Mutating a minibinder against a Pseudomonas globin domain-containing protein

The target was a globin domain-containing protein from Pseudomonas.

Target sequence: MTTTIPDNSPTNDAALLEETLEMVAERCEDLTPAVYRRFFTQCPPASGLFTIIDPDTPPMGCGQMLFEIISLLRDSAADKSYVPGYMQQIANEHLALQVNEQQLYTDFLNALNDTLAALMDDDWSPAHEQAWRRQITRLVSYLPQTDQ

Starting binder sequence: SEISKLLAKYREEVEYLKDYIEDRDDDLRFQIDAFFLFRFYLHDIVKAIYDSDDKPELLDRVEELVEEVFEGSPGAKRYEDMFLDALAFIRAQ

Co-folded model of the target and the binder:
Amino acid sequence: MTTTIPDNSPTNDAALLEETLEMVAERCEDLTPAVYRRFFTQCPPASGLFTIIDPDTPPMGCGQMLFEIISLLRDSAADKSYVPGYMQQIANEHLALQVNEQQLYTDFLNALNDTLAALMDDDWSPAHEQAWRRQITRLVSYLPQTDQ
Amino acid sequence: SEISKLLAKYREEVEYLKDYIEDRDDDLRFQIDAFFLFRFYLHDIVKAIYDSDDKPELLDRVEELVEEVFEGSPGAKRYEDMFLDALAFIRAQ
């Protein structure tokens, strides 16, 4: 038995992302502490970089970064043309950072995915997982390659 | 006008970031916050440029606005440079 009939439509990814965000907004007053708490739990080396961030009272920029990342995923799912260049440009501005920069983006995006899945609970389907994972993979693919 | 409304918004955002950088000690928490605030405002600006019917005009006006806001702010020079580099990258496409 297979559950491998994927929904490959770009329009459907966008719809699934929007549905997820609408449902999560009804279930969670503030997504920021939930995402950062999971990120630091799943990725202990990242907590070393952000040791002064209290997930319960994060700096204002943390919420704005999360909103930016969610907007990038939504815009990627909508095939907005600015997304590939924007990802490369930001990464290039901070390319002086070492081995972990792409991994930090990936780890944060995975923490976001898993936080959304937990908040959706039983409403999180394989189609949701596939849609979010496709867009996360797509976003990461725009980052500069590194010899890690 | 629509462009004038956008530029007023971006000026407020870029001014807020400049003031935020200048008002803070050089600790890691505020550096991280300032960087992500920069990315948030840059993202907003870049989307508007790509969506504009007159991209060269909006690019020119945003470049001018960035230079004006950061004038005389040596402590925020890195962020001015990052804005201008990002706009130059878009122009080169």

All structures and binding effects described here were computed, and none was measured.

Round 1 mutated the binder with Tyr16→Lys in helix 1 and Phe40→Met in helix 2. Tyr16 had grazed target Met60, while Phe40 had rested against target Gln64 and Phe67. Predicted binding was about the same, and the starting design remained the parent. Lys16 made no lasting contact and Met40 kept only Gln64, suggesting that neither aromatic ring was essential.

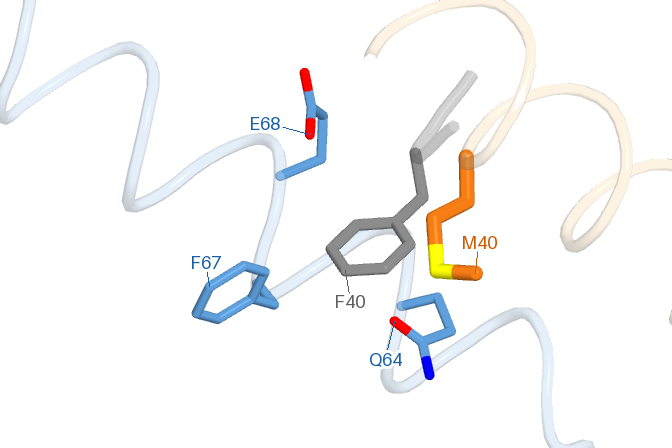
Phe40→Met beside target Gln64, Phe67 and Glu68, with the old side chain gray, the new one orange and target residues blue. Each close-up shows one of several predicted models, with close polar atoms joined by dashes; the text goes by what most predictions agree on, which may be fewer bonds.

Round 2 tried Arg39→Gln and Tyr41→Met, both in helix 2. Arg39 had formed a salt bridge with target Glu68, touched Ile90 and hydrogen-bonded to Tyr105 and, through its backbone, Tyr86. Tyr41 had no regular partner. The pair left predicted binding essentially unchanged and was not kept. The variant could not be placed reliably, so its contacts offered no explanation.

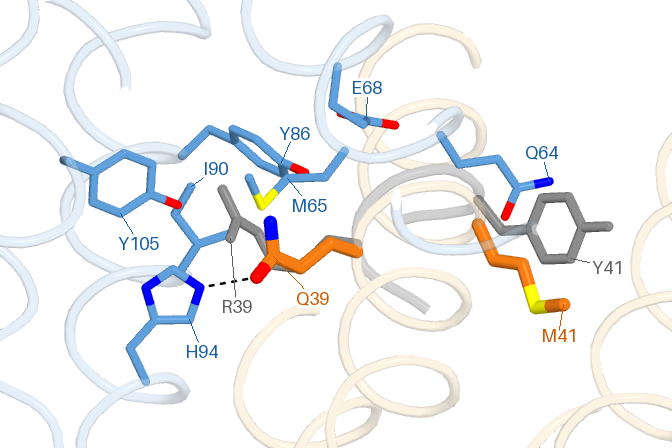
Arg39→Gln and Tyr41→Met, with target residues including Glu68, Tyr86, Ile90 and Tyr105.

Round 3 combined Asp33→Ile in helix 2 with Asp85→Lys in helix 4. Asp33 had touched target Pro59 and hydrogen-bonded to the backbone of Gly61, whereas Asp85 had no steady contact. Predicted binding was weaker, and the parent stayed. The new pose was uncertain. Isoleucine's side chain cannot accept a hydrogen bond, a plausible cost, although the charge reversal at 85 may also have mattered.

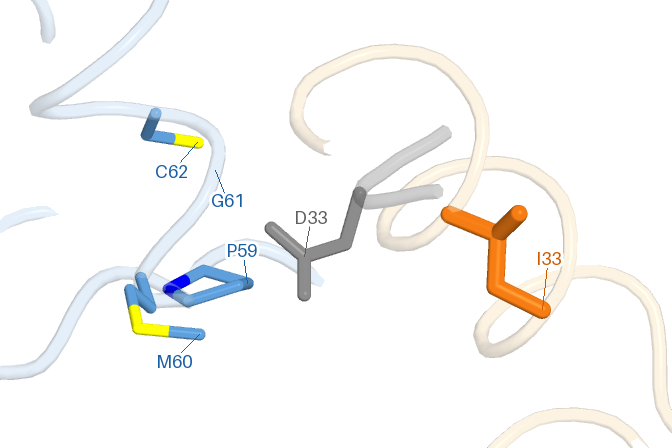
Asp33→Ile near target Pro59, Met60 and Gly61, with the variant laid onto the parent's pose.

In round 4, Arg39→Phe replaced the binder's salt-bridge partner for target Glu68, and Ala86→Thr replaced a helix 4 residue that brushed target Gln89 and Glu93. There was no clear change in predicted binding, so neither was retained. Phe39 lay against target Ile90 and His94, and Thr86 against Gln89. Nonpolar contact may have made up for the lost polar bonds.

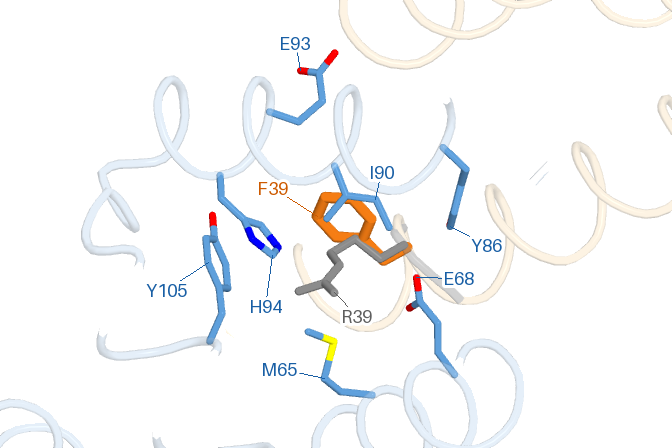
Arg39→Phe among target residues including Glu68, Ile90 and His94.

Round 5 made Asp33→Leu and Val46→Phe. Asp33 had bonded to the backbone of target Gly61, and Val46, farther along helix 2, had nestled against target Tyr82 and Tyr86. The variant was predicted to bind more weakly and was dropped. No dependable pose emerged. Losing the aspartate's bond or crowding the tyrosines with a large ring could each have been responsible.

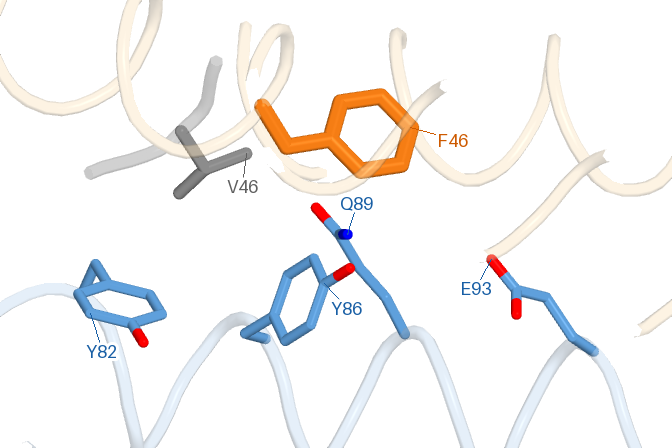
Val46→Phe beside target Tyr82 and Tyr86.

Round 6 introduced Arg29→Asn and Phe40→Ser in helix 2. Arg29 had lain against target Ile52 and Pro59, and Phe40 against Gln64 and Phe67. Predicted binding was stronger, and this design became the parent. Asn29 kept Pro59, Ser40 lightly met target Gln64 and Glu68, and binder Arg39 left Glu68 and Ile90. Smaller side chains may have let the helix settle differently, but the contacts did not account for the gain.

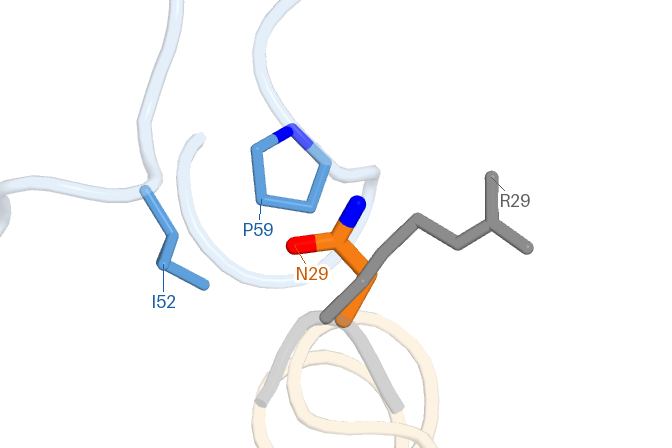
Arg29→Asn near target Ile52 and Pro59, with the old binder laid onto the new pose.

Round 7 paired His43→Val with Val46→Tyr. His43, in helix 2, had touched target Glu68, Leu72, Tyr82 and Tyr86 and hydrogen-bonded to Tyr82, while Val46 had met both tyrosines. Predicted binding became much weaker, and the parent was retained. The variant's position was unresolved. Valine cannot reproduce histidine's reach or hydrogen bonding, and a ring at 46 may have been too bulky.

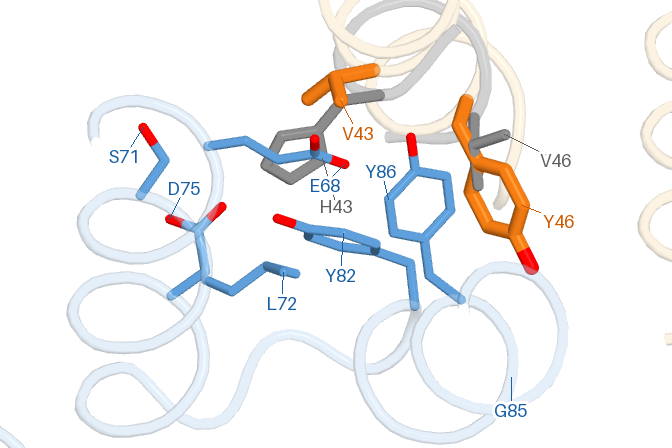
His43→Val and Val46→Tyr, with target residues including Glu68, Leu72, Tyr82 and Tyr86.

Round 8 brought Phe36→Tyr and Arg39→Leu to helix 2. Phe36 had covered target Gly61, Gln64 and Met65. Arg39 by then had a salt bridge to target Glu93 and hydrogen bonds to Gln89 and Tyr86. The prediction was for stronger binding, and both were carried forward. Tyr36 preserved the ring's contacts and added a hydrogen bond to target His94. Leu39 kept the backbone bond to Tyr86 and leaned on Glu93. Binder Ile32 also gained target Leu49, and binder Phe35 gained Glu93 and Leu97. The added hydroxyl and broader packing probably helped, though neither mutation was tested alone.

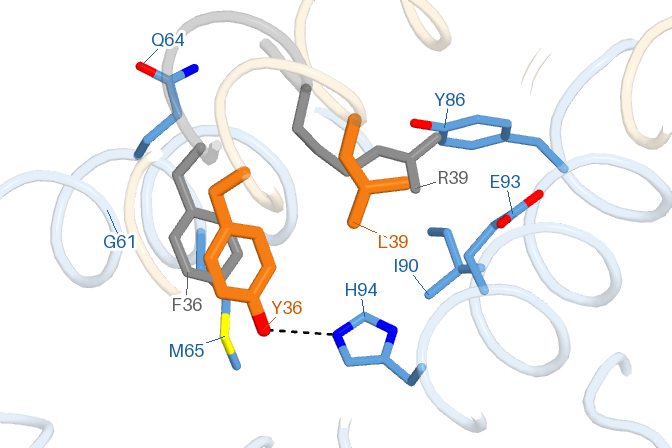
Phe36→Tyr and Arg39→Leu, with target residues including Met65, Tyr86, Glu93 and His94.

Round 9 tested Ala86→Ser and Ile90→Thr in helix 4. The backbone of Ala86 had hydrogen-bonded to target Gln89, which Ile90 only skimmed. Binding was predicted to be stronger, making this the new parent. Ser86 kept the backbone bond and added a hydrogen bond to target Glu93, while Thr90 formed one with Gln89. Small hydroxyl groups seemed to suit this polar surface.

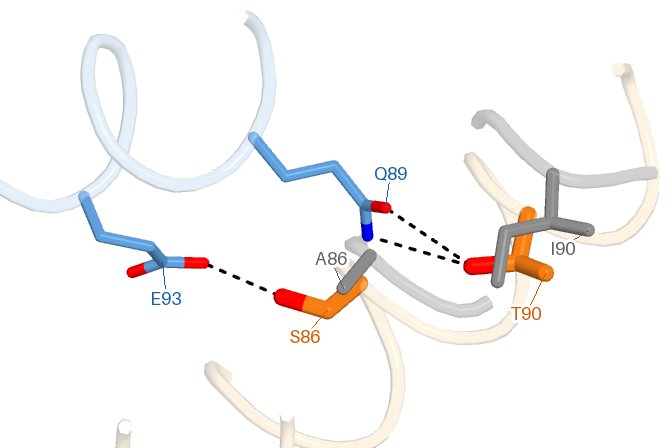
Ala86→Ser and Ile90→Thr facing target Gln89 and Glu93.

Round 10 made Leu39→Tyr and Lys47→Tyr in helix 2. Leu39 had contacted target Tyr86 and Glu93, and Lys47 had formed a salt bridge with target Asp75 while lying along Tyr82. Far weaker predicted binding followed, and both were discarded. The pose could not be established. Since phenylalanine at 39 had been tolerated in an earlier parent, the lost charge at 47 was a reasonable but unproven suspect.

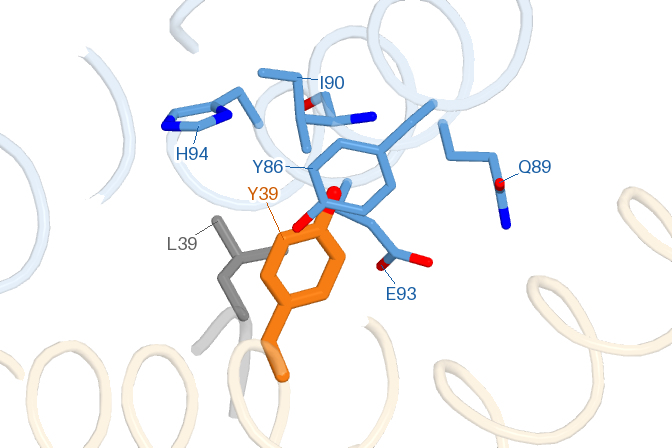
Leu39→Tyr near target Tyr86, Ile90 and Glu93, with the variant laid onto the parent's pose.

Round 11 changed helix 2 with Gln31→Leu and Phe38→Ala. Gln31 had just reached target Leu49, and Phe38 had pressed against target Glu93. Predicted binding was much weaker, so the parent stood. Neither new residue held a contact, and the binder shifted. Its His43 gained hydrogen bonds to target Tyr86 and Glu93, but its Ile32, Phe35 and Leu39 lost links to target Gly61, His94 and Tyr86, respectively. The Phe38 ring may have helped to seat the helix.

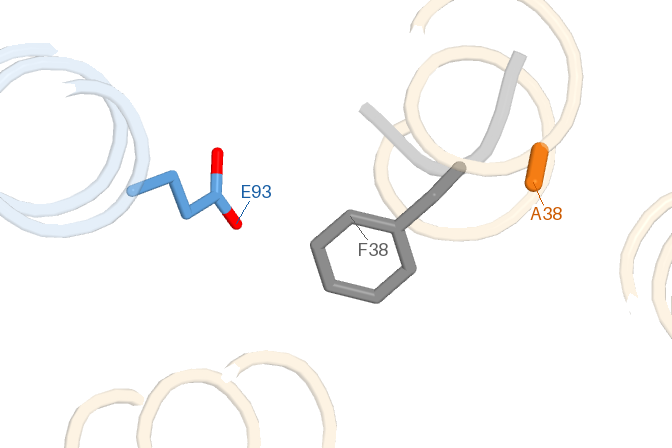
Phe38→Ala beside target Glu93.

Round 12 combined Ser4→Asp in helix 1 with Leu42→Asn in helix 2. Ser4 had no steady partner, and Leu42 had sat against target Tyr86. The variant was far weaker in predicted binding and was set aside. Asp4 stayed off the target, Asn42 only grazed Tyr86 and Gln89, and binder Val46 lost target Tyr82. A shorter, polar side chain probably covered the tyrosine ring poorly.

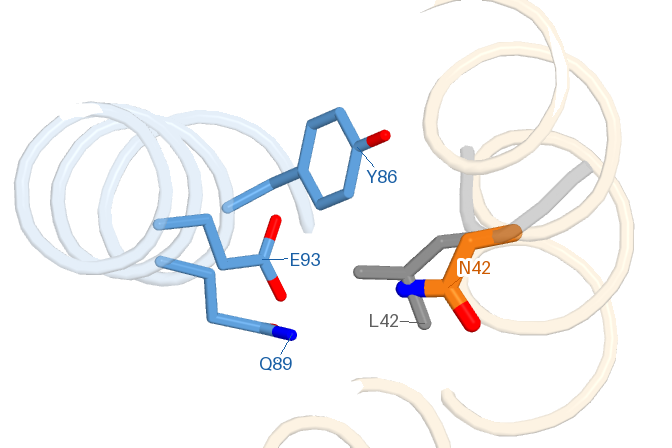
Leu42→Asn with target Tyr86, Gln89 and Glu93.

Round 13 again replaced the leucine against target Tyr86 through Leu42→Asn, now with Asp27→Ser at a loop position that had no regular target contact. Predicted binding was much weaker, and the parent was unchanged. Ser27 found no partner, Asn42 made only faint contacts, and binder Ile32 lost target Leu49, Pro59 and Gly61. Similar losses with different companions pointed to the shared mutation.

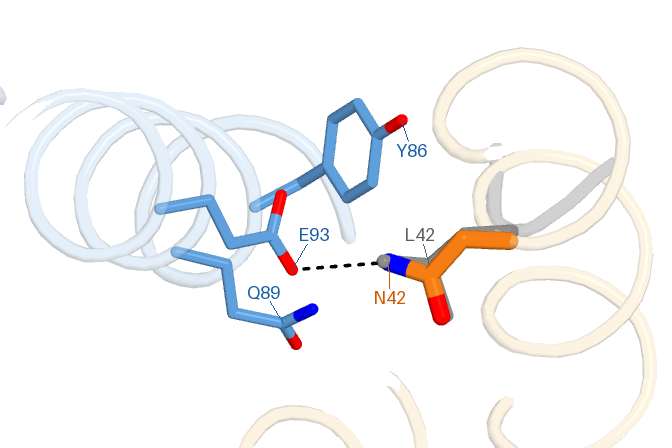
Leu42→Asn near target Tyr86, Gln89 and Glu93.

Round 14 joined Leu28→Pro to Leu42→Asn. Leu28, at the start of helix 2, had touched target Leu49 and Ile52, and Leu42 had covered target Tyr86. Weaker binding was predicted, and the pair was not kept. Pro28 met target Thr51, whose backbone bonded to binder Asn29, while binder Ile32 exchanged target Leu49, Ile53 and Pro59 for Phe50. Asn42 again made little contact. The rearrangement may have partly offset its cost, since this loss was smaller.

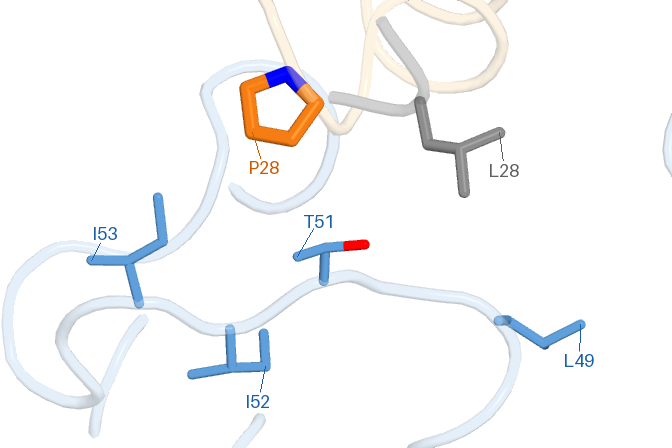
Leu28→Pro with target Leu49, Thr51, Ile52 and Ile53.

Round 15 tried Val46→Ile and, in helix 4, Arg78→Ile. Val46 had fitted against target Tyr82 and Tyr86, and Arg78 had brushed target Ala96. Predicted binding turned out far weaker, leaving the parent in place. Ile46 kept both tyrosines, Ile78 had no lasting contact, and binder Asp51 gained a hydrogen bond to target Ser81. These contacts did not explain the loss, although every larger residue tried at 46 had accompanied weaker predicted binding.

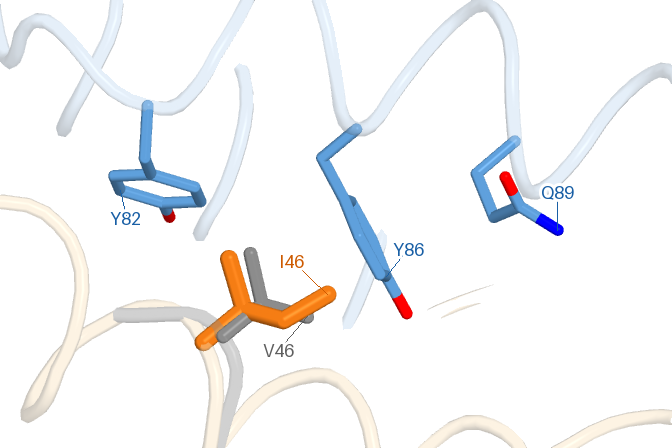
Val46→Ile beside target Tyr82, Tyr86 and Gln89.

Round 16 made Tyr50→Trp in helix 2 and Ser86→Thr. Tyr50 had rested on target Ser81 and Tyr82, and Ser86 had hydrogen-bonded to target Gln89 and Glu93. The variant was predicted to bind much more weakly and was rejected. Trp50 kept its neighbors and added a hydrogen bond to Ser81, but Thr86 merely touched Gln89. Binder Thr90 and Ser40 lost their bonds to target Gln89 and Glu68. Extra bulk at either site may have disturbed these polar links.

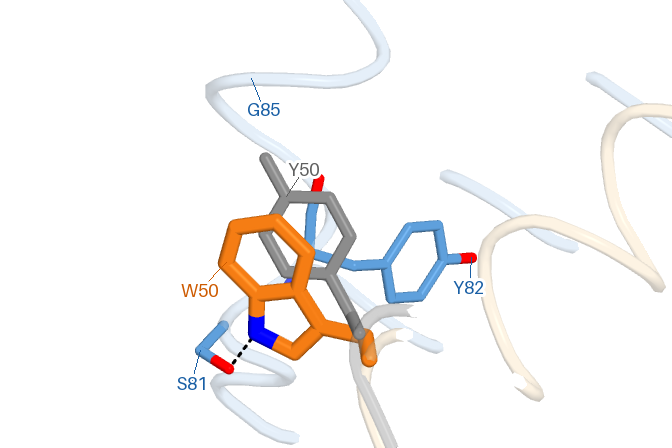
Tyr50→Trp with target Ser81, Tyr82 and Gly85.

Round 17 combined Asp33→His with Phe89→Ser in helix 4. Asp33 had hydrogen-bonded to the backbones of target Met60 and Gly61, and Phe89 had spread over target Gly85, Gln88 and Gln89. Predicted binding was far weaker, and the parent was kept. His33 held Met60 but not Gly61, Ser89 scarcely reached Gln89, and binder Ile32 and Tyr36 also lost Gly61. Both the looser hold on that backbone and the missing ring could have contributed.

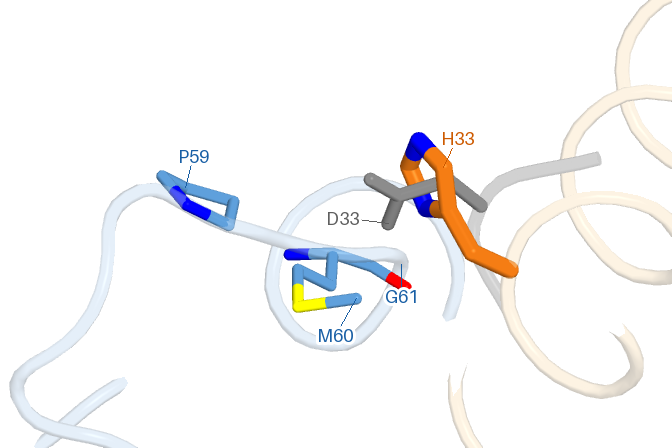
Asp33→His beside target Pro59, Met60 and Gly61.

The best design came from round 9 and carried Arg29→Asn, Phe36→Tyr, Arg39→Leu, Phe40→Ser, Ala86→Ser and Ile90→Thr. Its predicted binding was much stronger than the starting design's, and its interface was modelled with confidence.

Final binder sequence: SEISKLLAKYREEVEYLKDYIEDRDDDLNFQIDAFYLFLSYLHDIVKAIYDSDDKPELLDRVEELVEEVFEGSPGAKRYEDMFLDSLAFTRAQ

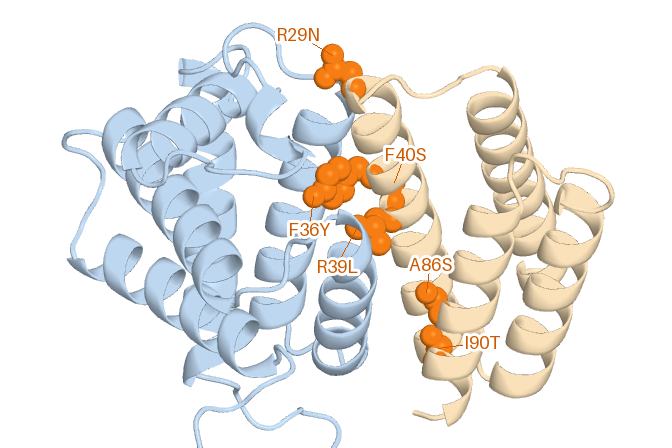
The final complex, with the target pale blue, the binder pale orange and side chains that differ from the start as orange spheres.

The predictions favored a binder whose helix 2 carried most of the interface. At one end, nonpolar Leu28 and Ile32 covered the target patch around Leu49, Ile52 and Ile53, and Asp33 accepted hydrogen bonds from the target backbone at Met60 and Gly61. In the middle, binder rings at 35 and 38 lay against target Glu93, and Tyr36 combined packing with a hydrogen bond to target His94. Leucine at 39 and serine at 40 sufficed. Around target Tyr82 and Tyr86, the preferred binder residues were nonpolar Leu42, hydrogen-bonding His43, compact Val46 and aromatic Tyr50, with positive Lys47 facing target Asp75. On helix 4, the predictions favored a ring at 89 over target Gly85 and small hydroxyl groups at 86 and 90 for target Glu93 and Gln89.

Because mutations came in pairs, the cautions remained inferences. The predictions argued most consistently against asparagine at binder position 42, enlarging Val46 and replacing Asp33. Single rounds also counted against removing the rings at 38 or 89, losing His43 or Lys47, and adding bulk at 50 or 86 in the final design.